The target is a bifunctional nuclease family protein, possibly a single domain of it.

Target sequence: MLSQPPVLVEVELLDVAIEETTEAFVMFLKEVNGNRILPIWIGQNEGQSIKIALENFKVPRPLTHDLIKSIFLAFNAKVEKVVINGLKNSTYHARLILRQGKRLISIDARPSDAVAIAVRIGAPIFVVKEIMESSGVEPEKNQ

Starting binder sequence: MEIRIREEGNSFIATVTLPDDGVEFTYTLSRVVTTREELLARVIVVAKVREEQRRRREEEEEQ

Predicted complex (target, then binder):
């Protein structure tokens, strides 16, 4: 008997913060139909790329994530969704789910890279339910 | 925890002081896409995660 597919929670990227003390970036993924927020600490380069895309900031040359988007288009590959599907040793894992014709392709990615691509393409982002339950945070009740 | 927020140009600058050891974290968020209310919620979220991470490290060190 095959295992059941995981239950996915749709999230949206709210923004990216700079944690000045550590020089890390933090991206905030909020449940579309709920109040939990999943904060993920990410690298400076990926964080800046997400911030540029989120704020629609013009750059003179394509960034790495712009190039990846162009490569997918050139190969007729559509990013159908991003799934944050693992947490191991305090490190989050993600999958880019692509469709190329009839083929469904799953690519391992850092959540930062996957989200940077999703924001540029307009692809939906999901988190496995168990991860949102264990690591998602509600701000304060009755805000 | 204590949270102090100031505005600087197109940014919010939030400083969080954790209650247990008084460690401070400073966050810069955009004022373009974030309201002050939204900022506060996000700062609370990161503070809670930082507290939990510290607690887990202390438990691992005791093993």
């Amino acid at each position: 008997m095959l295992s059941q597919p995981p239950v996915l929670v749709e999230v949206e990227l709210l923004d990216v913060a700079i944690e000045e003390t550590t020089e890390a970036f933090v991206m905030f993924l909020k449940e579309v139909n709920g109040n939990r927020i999943l904060p993920i600490w990410i690298g400076q380069n990926e964080g800046q790329s997400i911030k540029i895309a989120l704020e629609n900031f013009k750059v003179p040359r394509p960034l790495t994530h712009d190039l990846i988007k162009s490569i997918f288009l050139a190969f007729n590959a559509k990013v159908e969704k991003v799934v944050i599907n693992g947490l191991k040793n305090s490190t989050y894992h993600a999958r880019l789910i692509l469709r190329q014709g009839k083929r469904l392709i799953s690519i391992d990615a850092r959540p930062s890279d996957a989200v940077a691509i999703a924001v540029r393409i307009g692809a939906p982002i999901f988190v496995v339910k168990e991860i949102m339950e264990s690591s998602g945070v509600e701000p304060e009740k009755n805000q | 925890m204590e949270i102090r927020i100031r505005e600087e140009g197109n940014s919010f600058i939030a400083t969080v002081t954790l209650p247990d050891d008084g460690v401070e974290f400073t966050y810069t968020l955009s004022r373009v896409v974030t309201t002050r209310e939204e900022l506060l919620a996000r700062v609370i979220v990161v503070a809670k995660v930082r507290e939990e991470q510290r607690r887990r490290r202390e438990e691992e060190e005791e093993q």

Every structure and binding effect described here comes from prediction, and none has been measured.

How is predicted binding affected by S30P/I44L in the binder? Very negatively, so the parent sequence stays. Before the change, the binder's Ser30, on its third strand, hydrogen-bonds to target Glu55, while its helical Ile44 only grazes target Glu140. The variant cannot be placed reliably on the target. Proline lacks both a hydroxyl and a backbone NH and often disrupts strands, making it the likelier cause, though this step does not separate the substitutions.

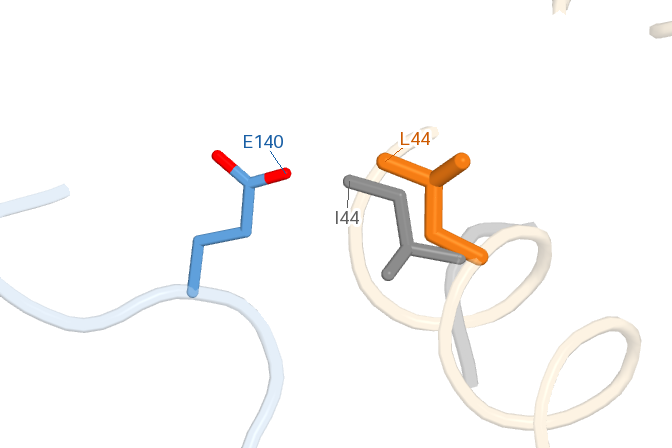
I44L near target Glu140, with the variant laid onto the earlier pose, the old side chain in gray, the new one in orange and the target in blue. The close-ups each come from a single predicted structure, whose polar contacts are dashed; the text follows the consensus of the predictions, so the two can differ.

Is R50A predicted to strengthen or weaken binding? To weaken it greatly, and it is discarded. From the binder's helix, Arg50 forms a salt bridge with target Glu19 and lies against target Trp41. Alanine keeps neither contact, the binder shifts, and its third strand loses hydrogen bonds to target Glu19 and Thr21. Arginine's long, charged side chain probably anchors the helix and steadies the strand as well.

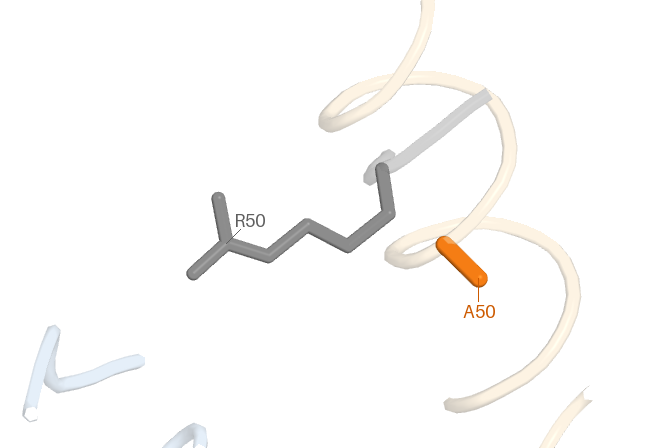
R50A, with the old binder laid onto the new pose and no target residue near enough to draw.

Is any binding penalty expected from T26I? None; it brings a bonus, and the variant becomes the parent sequence. On the binder's third strand, both threonine and isoleucine pack against target Glu20 and make backbone hydrogen bonds to it and to target Thr21. These unchanged contacts do not explain the gain. Isoleucine may stabilize the strand or bury more nonpolar surface.

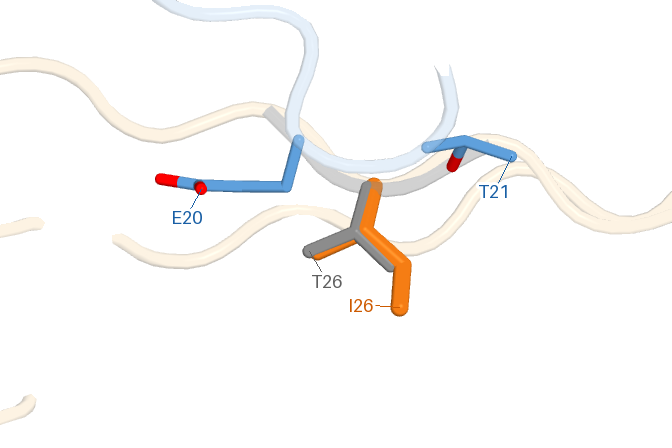
T26I beside target Glu20 and Thr21.

Should R42L/V46A/E62R be considered a gain-of-binding variant? Yes, it is predicted to gain binding, and all three helix substitutions carry forward. The binder's Arg42 lies against target Leu14 and Phe28, whereas Leu42 meets target Phe28 and Ile37. Ala46 retains valine's contacts with target Phe28 and Trp41, and position 62 makes no lasting contact either way. Leucine plausibly suits this hydrophobic patch, but no substitution can be credited individually.

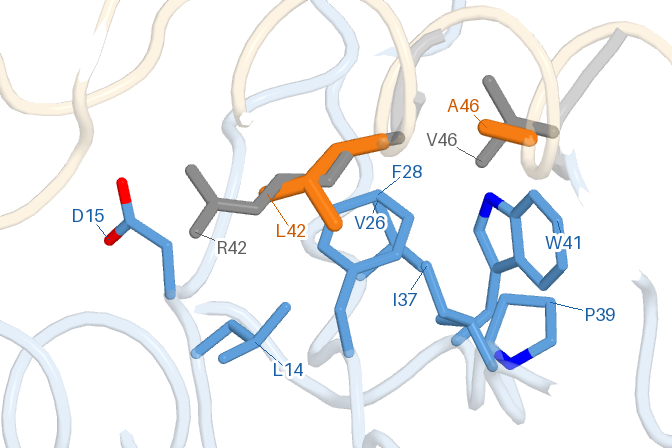
R42L/V46A among target residues including Leu14, Phe28, Ile37 and Trp41.

What does S30Y/I44T/K48I do to modelled binding? It weakens it sharply, and the parent sequence is kept. The binder's Tyr30 reaches target Lys51 and packs against target Glu55, but gives up serine's hydrogen bonds to target Asp15 and Glu55. In the binder's helix, Thr44 loses isoleucine's contact with target Pro139. Ile48 still touches target Val137 but cannot donate lysine's hydrogen bonds to the target backbone. Any of these losses could contribute.

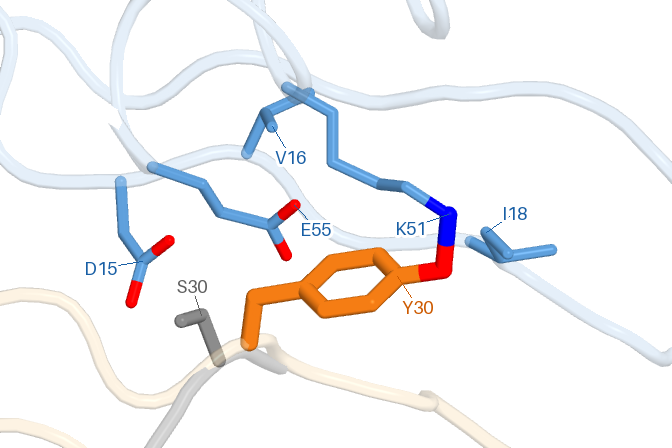
S30Y with target Asp15, Val16, Ile18, Lys51 and Glu55.

Is N10D/L39A expected to strengthen or weaken binding? To strengthen it, making this the new parent sequence. Neither position 10, in a binder loop, nor position 39, in its helix, has a lasting target contact before or after. Elsewhere, the binder's Val45 picks up target Phe28, its Lys48 bonds to the backbone of target Lys141, and its Thr34 replaces its Leu29 against target Asp15. The benefit is presumably indirect, perhaps from how the binder's own parts settle together.

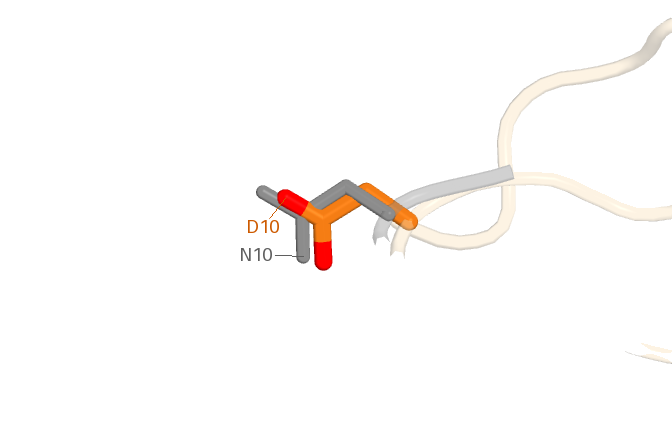
N10D, with no target residue close enough to draw.

Does I26T/A46I carry a predicted binding penalty? Yes, and the pair is dropped. Back as threonine, binder position 26 keeps its contacts with target Glu20 but loses the backbone bond to target Thr21. The binder's Ile46 touches target Phe28 but, unlike alanine, misses target Trp41. Undoing the favorable T26I could account for the decline, so the part played by Ile46 is uncertain.

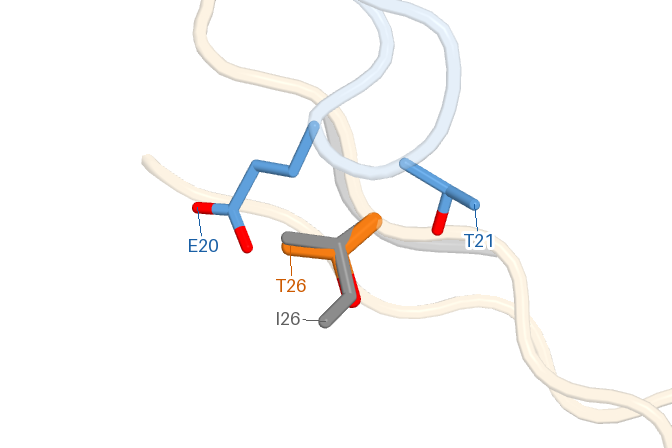
I26T next to target Glu20 and Thr21.

Does A46M count as a gain-of-binding variant? No, predicted binding is neutral, and alanine stays. The binder's Met46 keeps target Phe28 and Trp41 and adds target Val26. However, the binder's Val45 loses target Phe28 and its Arg50 loses target Trp41. There is apparently room for a flexible side chain here, but what it gains may come at its neighbors' expense.

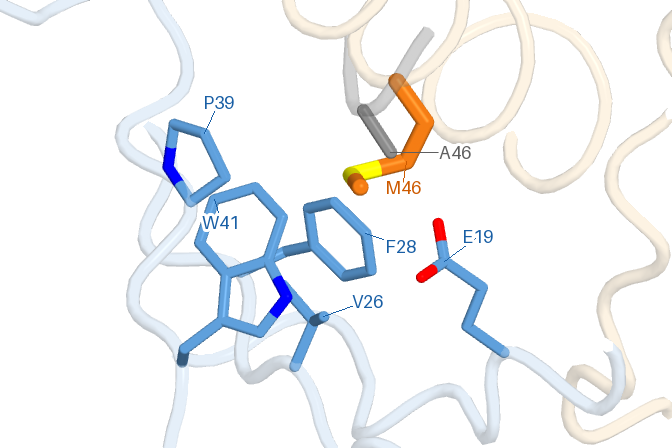
A46M among target Glu19, Val26, Phe28, Pro39 and Trp41.

How does predicted binding respond to I26Y/A41I/L42W? Very badly, and none of the three is kept. In the parent sequence, Ile26 lies along target Glu20, Ala41 meets target Pro139, and Leu42 nestles against target Leu14, Phe28 and Ile37. With all three enlarged, no dependable bound arrangement emerges. Crowding is a reasonable guess, though it cannot be traced to one position.

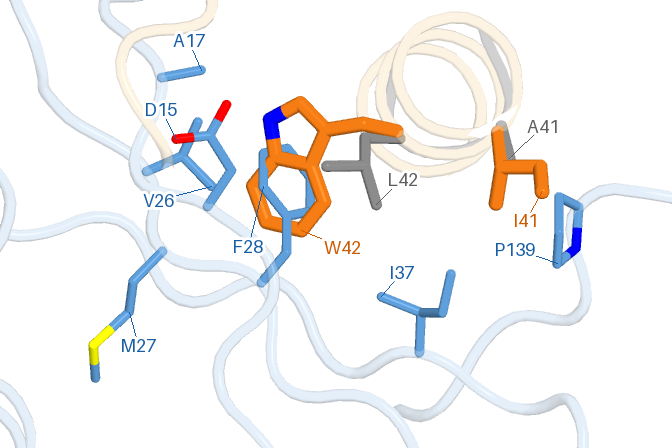
L42W/A41I laid onto the earlier pose, near target residues including Phe28, Ile37 and Pro139.

Is I44A/R50Y predicted to tighten or loosen binding? To loosen it considerably, leaving the parent sequence in place. The binder's Ala44 loses target Pro139 and only brushes target Gln143. Its Tyr50 keeps neither arginine's salt bridge to target Glu19 nor its packing on target Trp41. The binder's strand loses the same hydrogen bonds as with R50A, which suggests that an aromatic ring cannot stand in for arginine, although Ala44 may add to the cost.

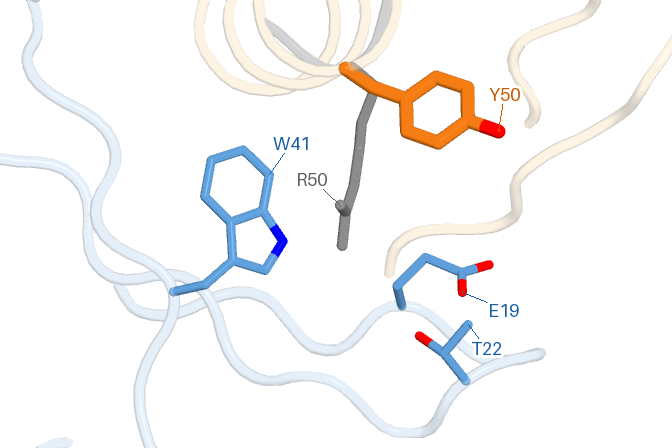
R50Y with target Glu19, Thr22 and Trp41.

Any predicted binding penalty from S30I? Yes, a large one, so serine is retained. The binder's Ile30 packs against target Lys51 and Glu55, but serine's side-chain hydrogen bond to target Glu55 and backbone bond to target Asp15 both disappear. Because this substitution comes alone, it singles out position 30. A small hydrogen-bond donor seems to suit these charged surroundings, consistent with the proline and tyrosine variants.

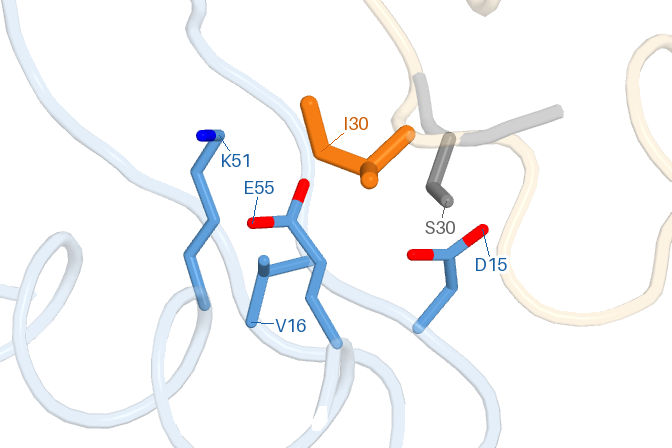
S30I with target Asp15, Val16, Lys51 and Glu55.

Should V33W/A41Y be considered a gain-of-binding variant? No, it is predicted to lose binding and is set aside. In the binder's loop, Trp33 keeps valine's packing on target Asp15 and Leu54, reaches target Glu55, and adds hydrogen bonds to target Asp15 and the Leu14 backbone. The binder's Tyr41 meets target Pro139, as alanine does. Yet the binder's Ser30 and Val32 both lose their contacts with target Glu55, so the added bulk may displace more useful interactions than it creates.

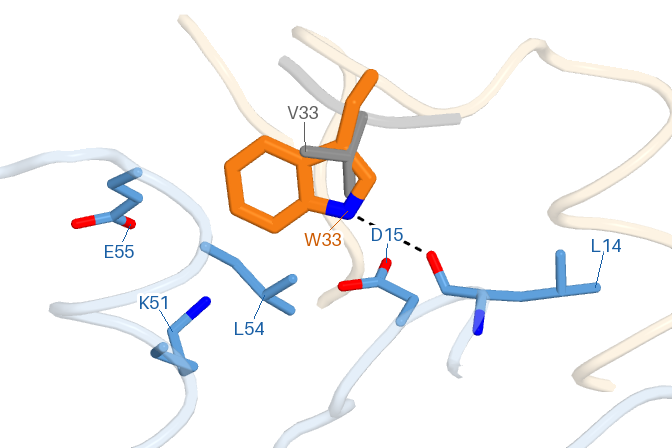
V33W among target Leu14, Asp15, Lys51, Leu54 and Glu55.

How is computed binding affected by F25L/V32D/L42Y? Negatively, and the parent sequence stands. On the binder's strand, Leu25 loses phenylalanine's packing on target Glu19 and merely skims target Thr21. In its loop, Asp32 puts a negative charge beside target Glu55, where valine packs in the parent sequence. Its Tyr42 keeps leucine's partners and adds target Asp15. Charge repulsion and lost packing are both plausible causes.

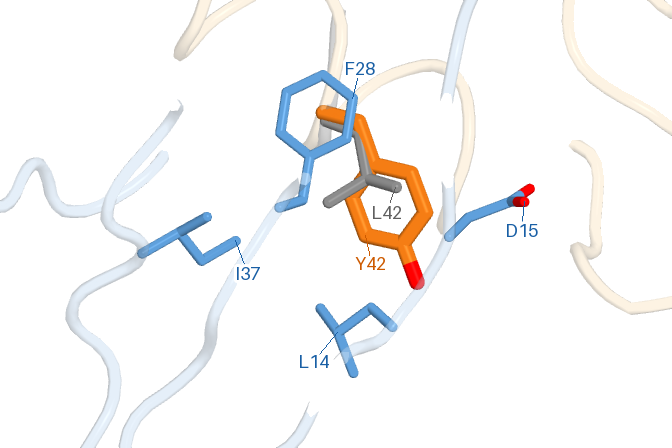
L42Y with target Leu14, Asp15, Phe28 and Ile37.

Is I26F/L42R/A46I predicted to strengthen or weaken binding? To weaken it, so it is not carried forward. The binder's Phe26 and Ile46 keep the same partners as the residues they replace. Its Arg42 forms a salt bridge with target Asp15 but gives up target Ile37, and its Leu29 loses target Ala17. Even with another new salt bridge, from binder Arg31 to target Glu55, the trade is unfavorable. Hydrophobic fit may matter more at position 42, though this step does not isolate it.

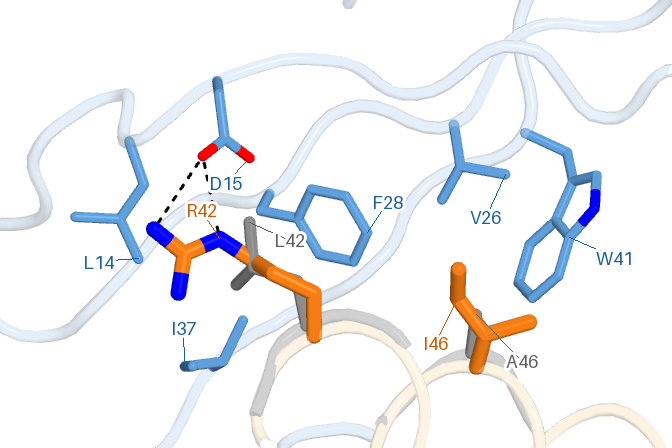
L42R/A46I near target residues including Asp15, Phe28, Ile37 and Trp41.

Is a binding penalty expected from L29N/V45M/K48V? Yes, a severe one, and the variant is dropped. In the parent sequence, Leu29 covers target Ala17, Val45 fits among target Phe28, Ile37, Pro39, Val137 and Pro139, and Lys48 bonds to the backbone of target Glu138 and Lys141. The variant has no reliable placement. It makes a nonpolar contact polar, lengthens a closely surrounded side chain and removes a hydrogen-bond donor, any of which could be responsible.

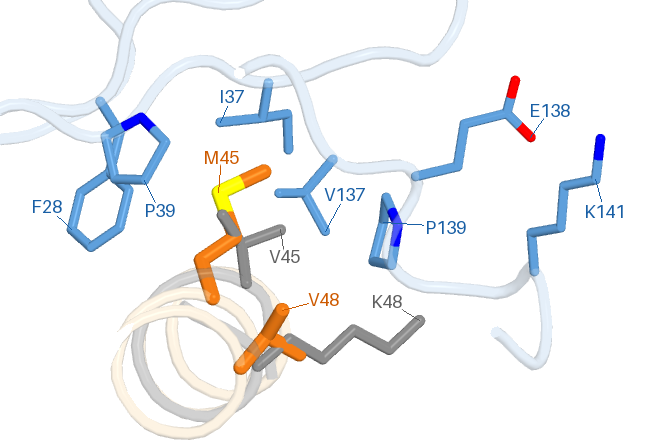
V45M/K48V laid onto the earlier pose, near target residues including Ile37, Val137, Glu138 and Pro139.

Does V45T/A46K/R50W qualify as a gain-of-binding variant? No, predicted binding falls steeply, and the parent sequence remains. The binder sits differently: its Thr45 only grazes target Ile37 and Pro139, its Lys46 leaves target Phe28 and Trp41 to brush Glu140, and its Trp50 finds no lasting partner. Polar groups probably suit the hydrophobic patch poorly, but losing the binder's Arg50 could be enough by itself.

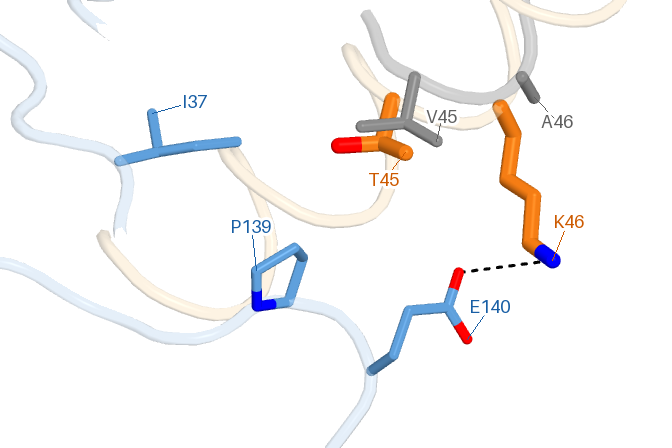
V45T/A46K with target Ile37, Pro139 and Glu140, the old binder laid onto the new pose.

How is predicted binding affected by L29W? Very negatively, so leucine stays. The binder's Trp29 packs on target Ala17 just as leucine does, but other contacts go: the backbone bond from binder Ser30 to target Asp15, and the packing of binder Val33 on target Leu54 and binder Leu42 on target Leu14. The large ring likely pushes this part of the interface apart.

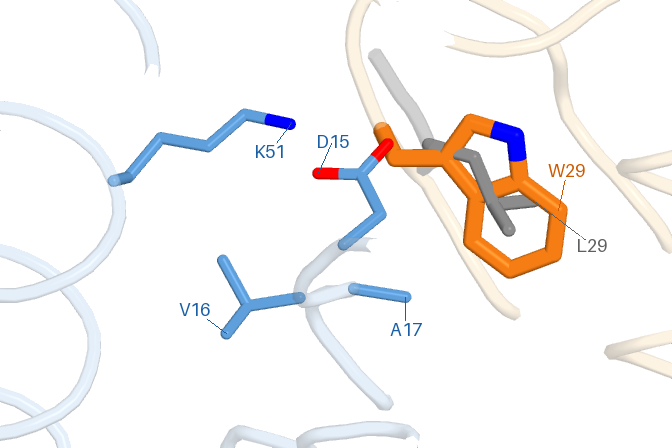
L29W with target Asp15, Val16, Ala17 and Lys51.

Is K48R predicted to strengthen or weaken binding? Neither; it stays about the same, and lysine is kept. The binder's Arg48 preserves the hydrogen bond to the backbone of target Glu138, while losing lysine's contacts with target Val137 and Lys141. Either long, positively charged donor appears adequate beside this target loop.

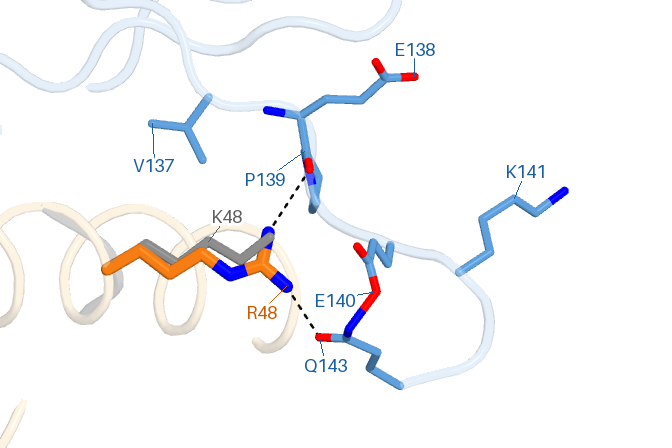
K48R beside target residues including Val137, Glu138, Pro139 and Lys141.

The best design overall combines N10D/T26I/L39A/R42L/V46A/E62R and is predicted to bind far better than the starting binder, with a confidently modelled interface.

Final binder sequence: MEIRIREEGDSFIATVTLPDDGVEFIYTLSRVVTTREEALALVIVAAKVREEQRRRREEEERQ

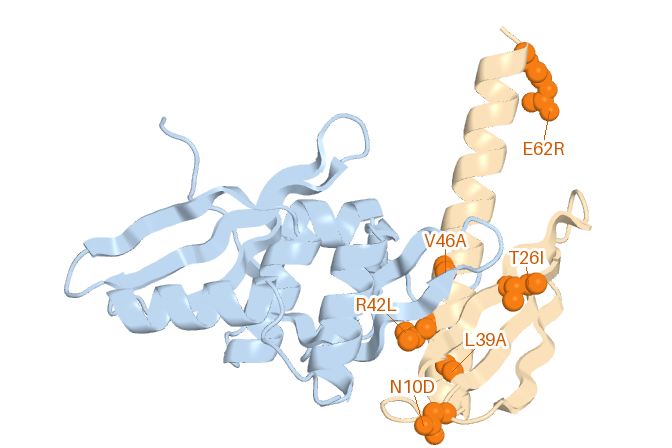
The whole final complex, with the target in pale blue, the binder in pale orange and the side chains that differ from the start as orange spheres.

The predictions favor a binder that holds this target with a strand and a helix together. The binder's strand pairs backbone to backbone with target Ile18 and Glu20, while its Phe25 and Tyr27 lie against target Glu19. Isoleucine is preferred to threonine at binder position 26, a medium-sized hydrophobic residue suits position 29 over target Ala17, and serine at position 30 supplies hydrogen bonds to target Asp15 and Glu55.

On the binder's helix, the predictions favor Arg50 for pairing with target Glu19 and packing on target Trp41. Nonpolar side chains at binder positions 42, 45, 46 and 49 cover the patch around target Phe28, Ile37, Pro39 and Trp41, with alanine or methionine acceptable at 46. Lysine or arginine serves at binder position 48, facing the backbone of target Glu138.

The clearest things to avoid in the binder are losing Arg50, replacing Ser30 with a bulky hydrophobic residue and putting tryptophan at position 29. Combined substitutions also argue, less firmly, against a negative charge beside target Glu55, polar groups on the hydrophobic patch and extra bulk at binder positions 33, 41 and 42.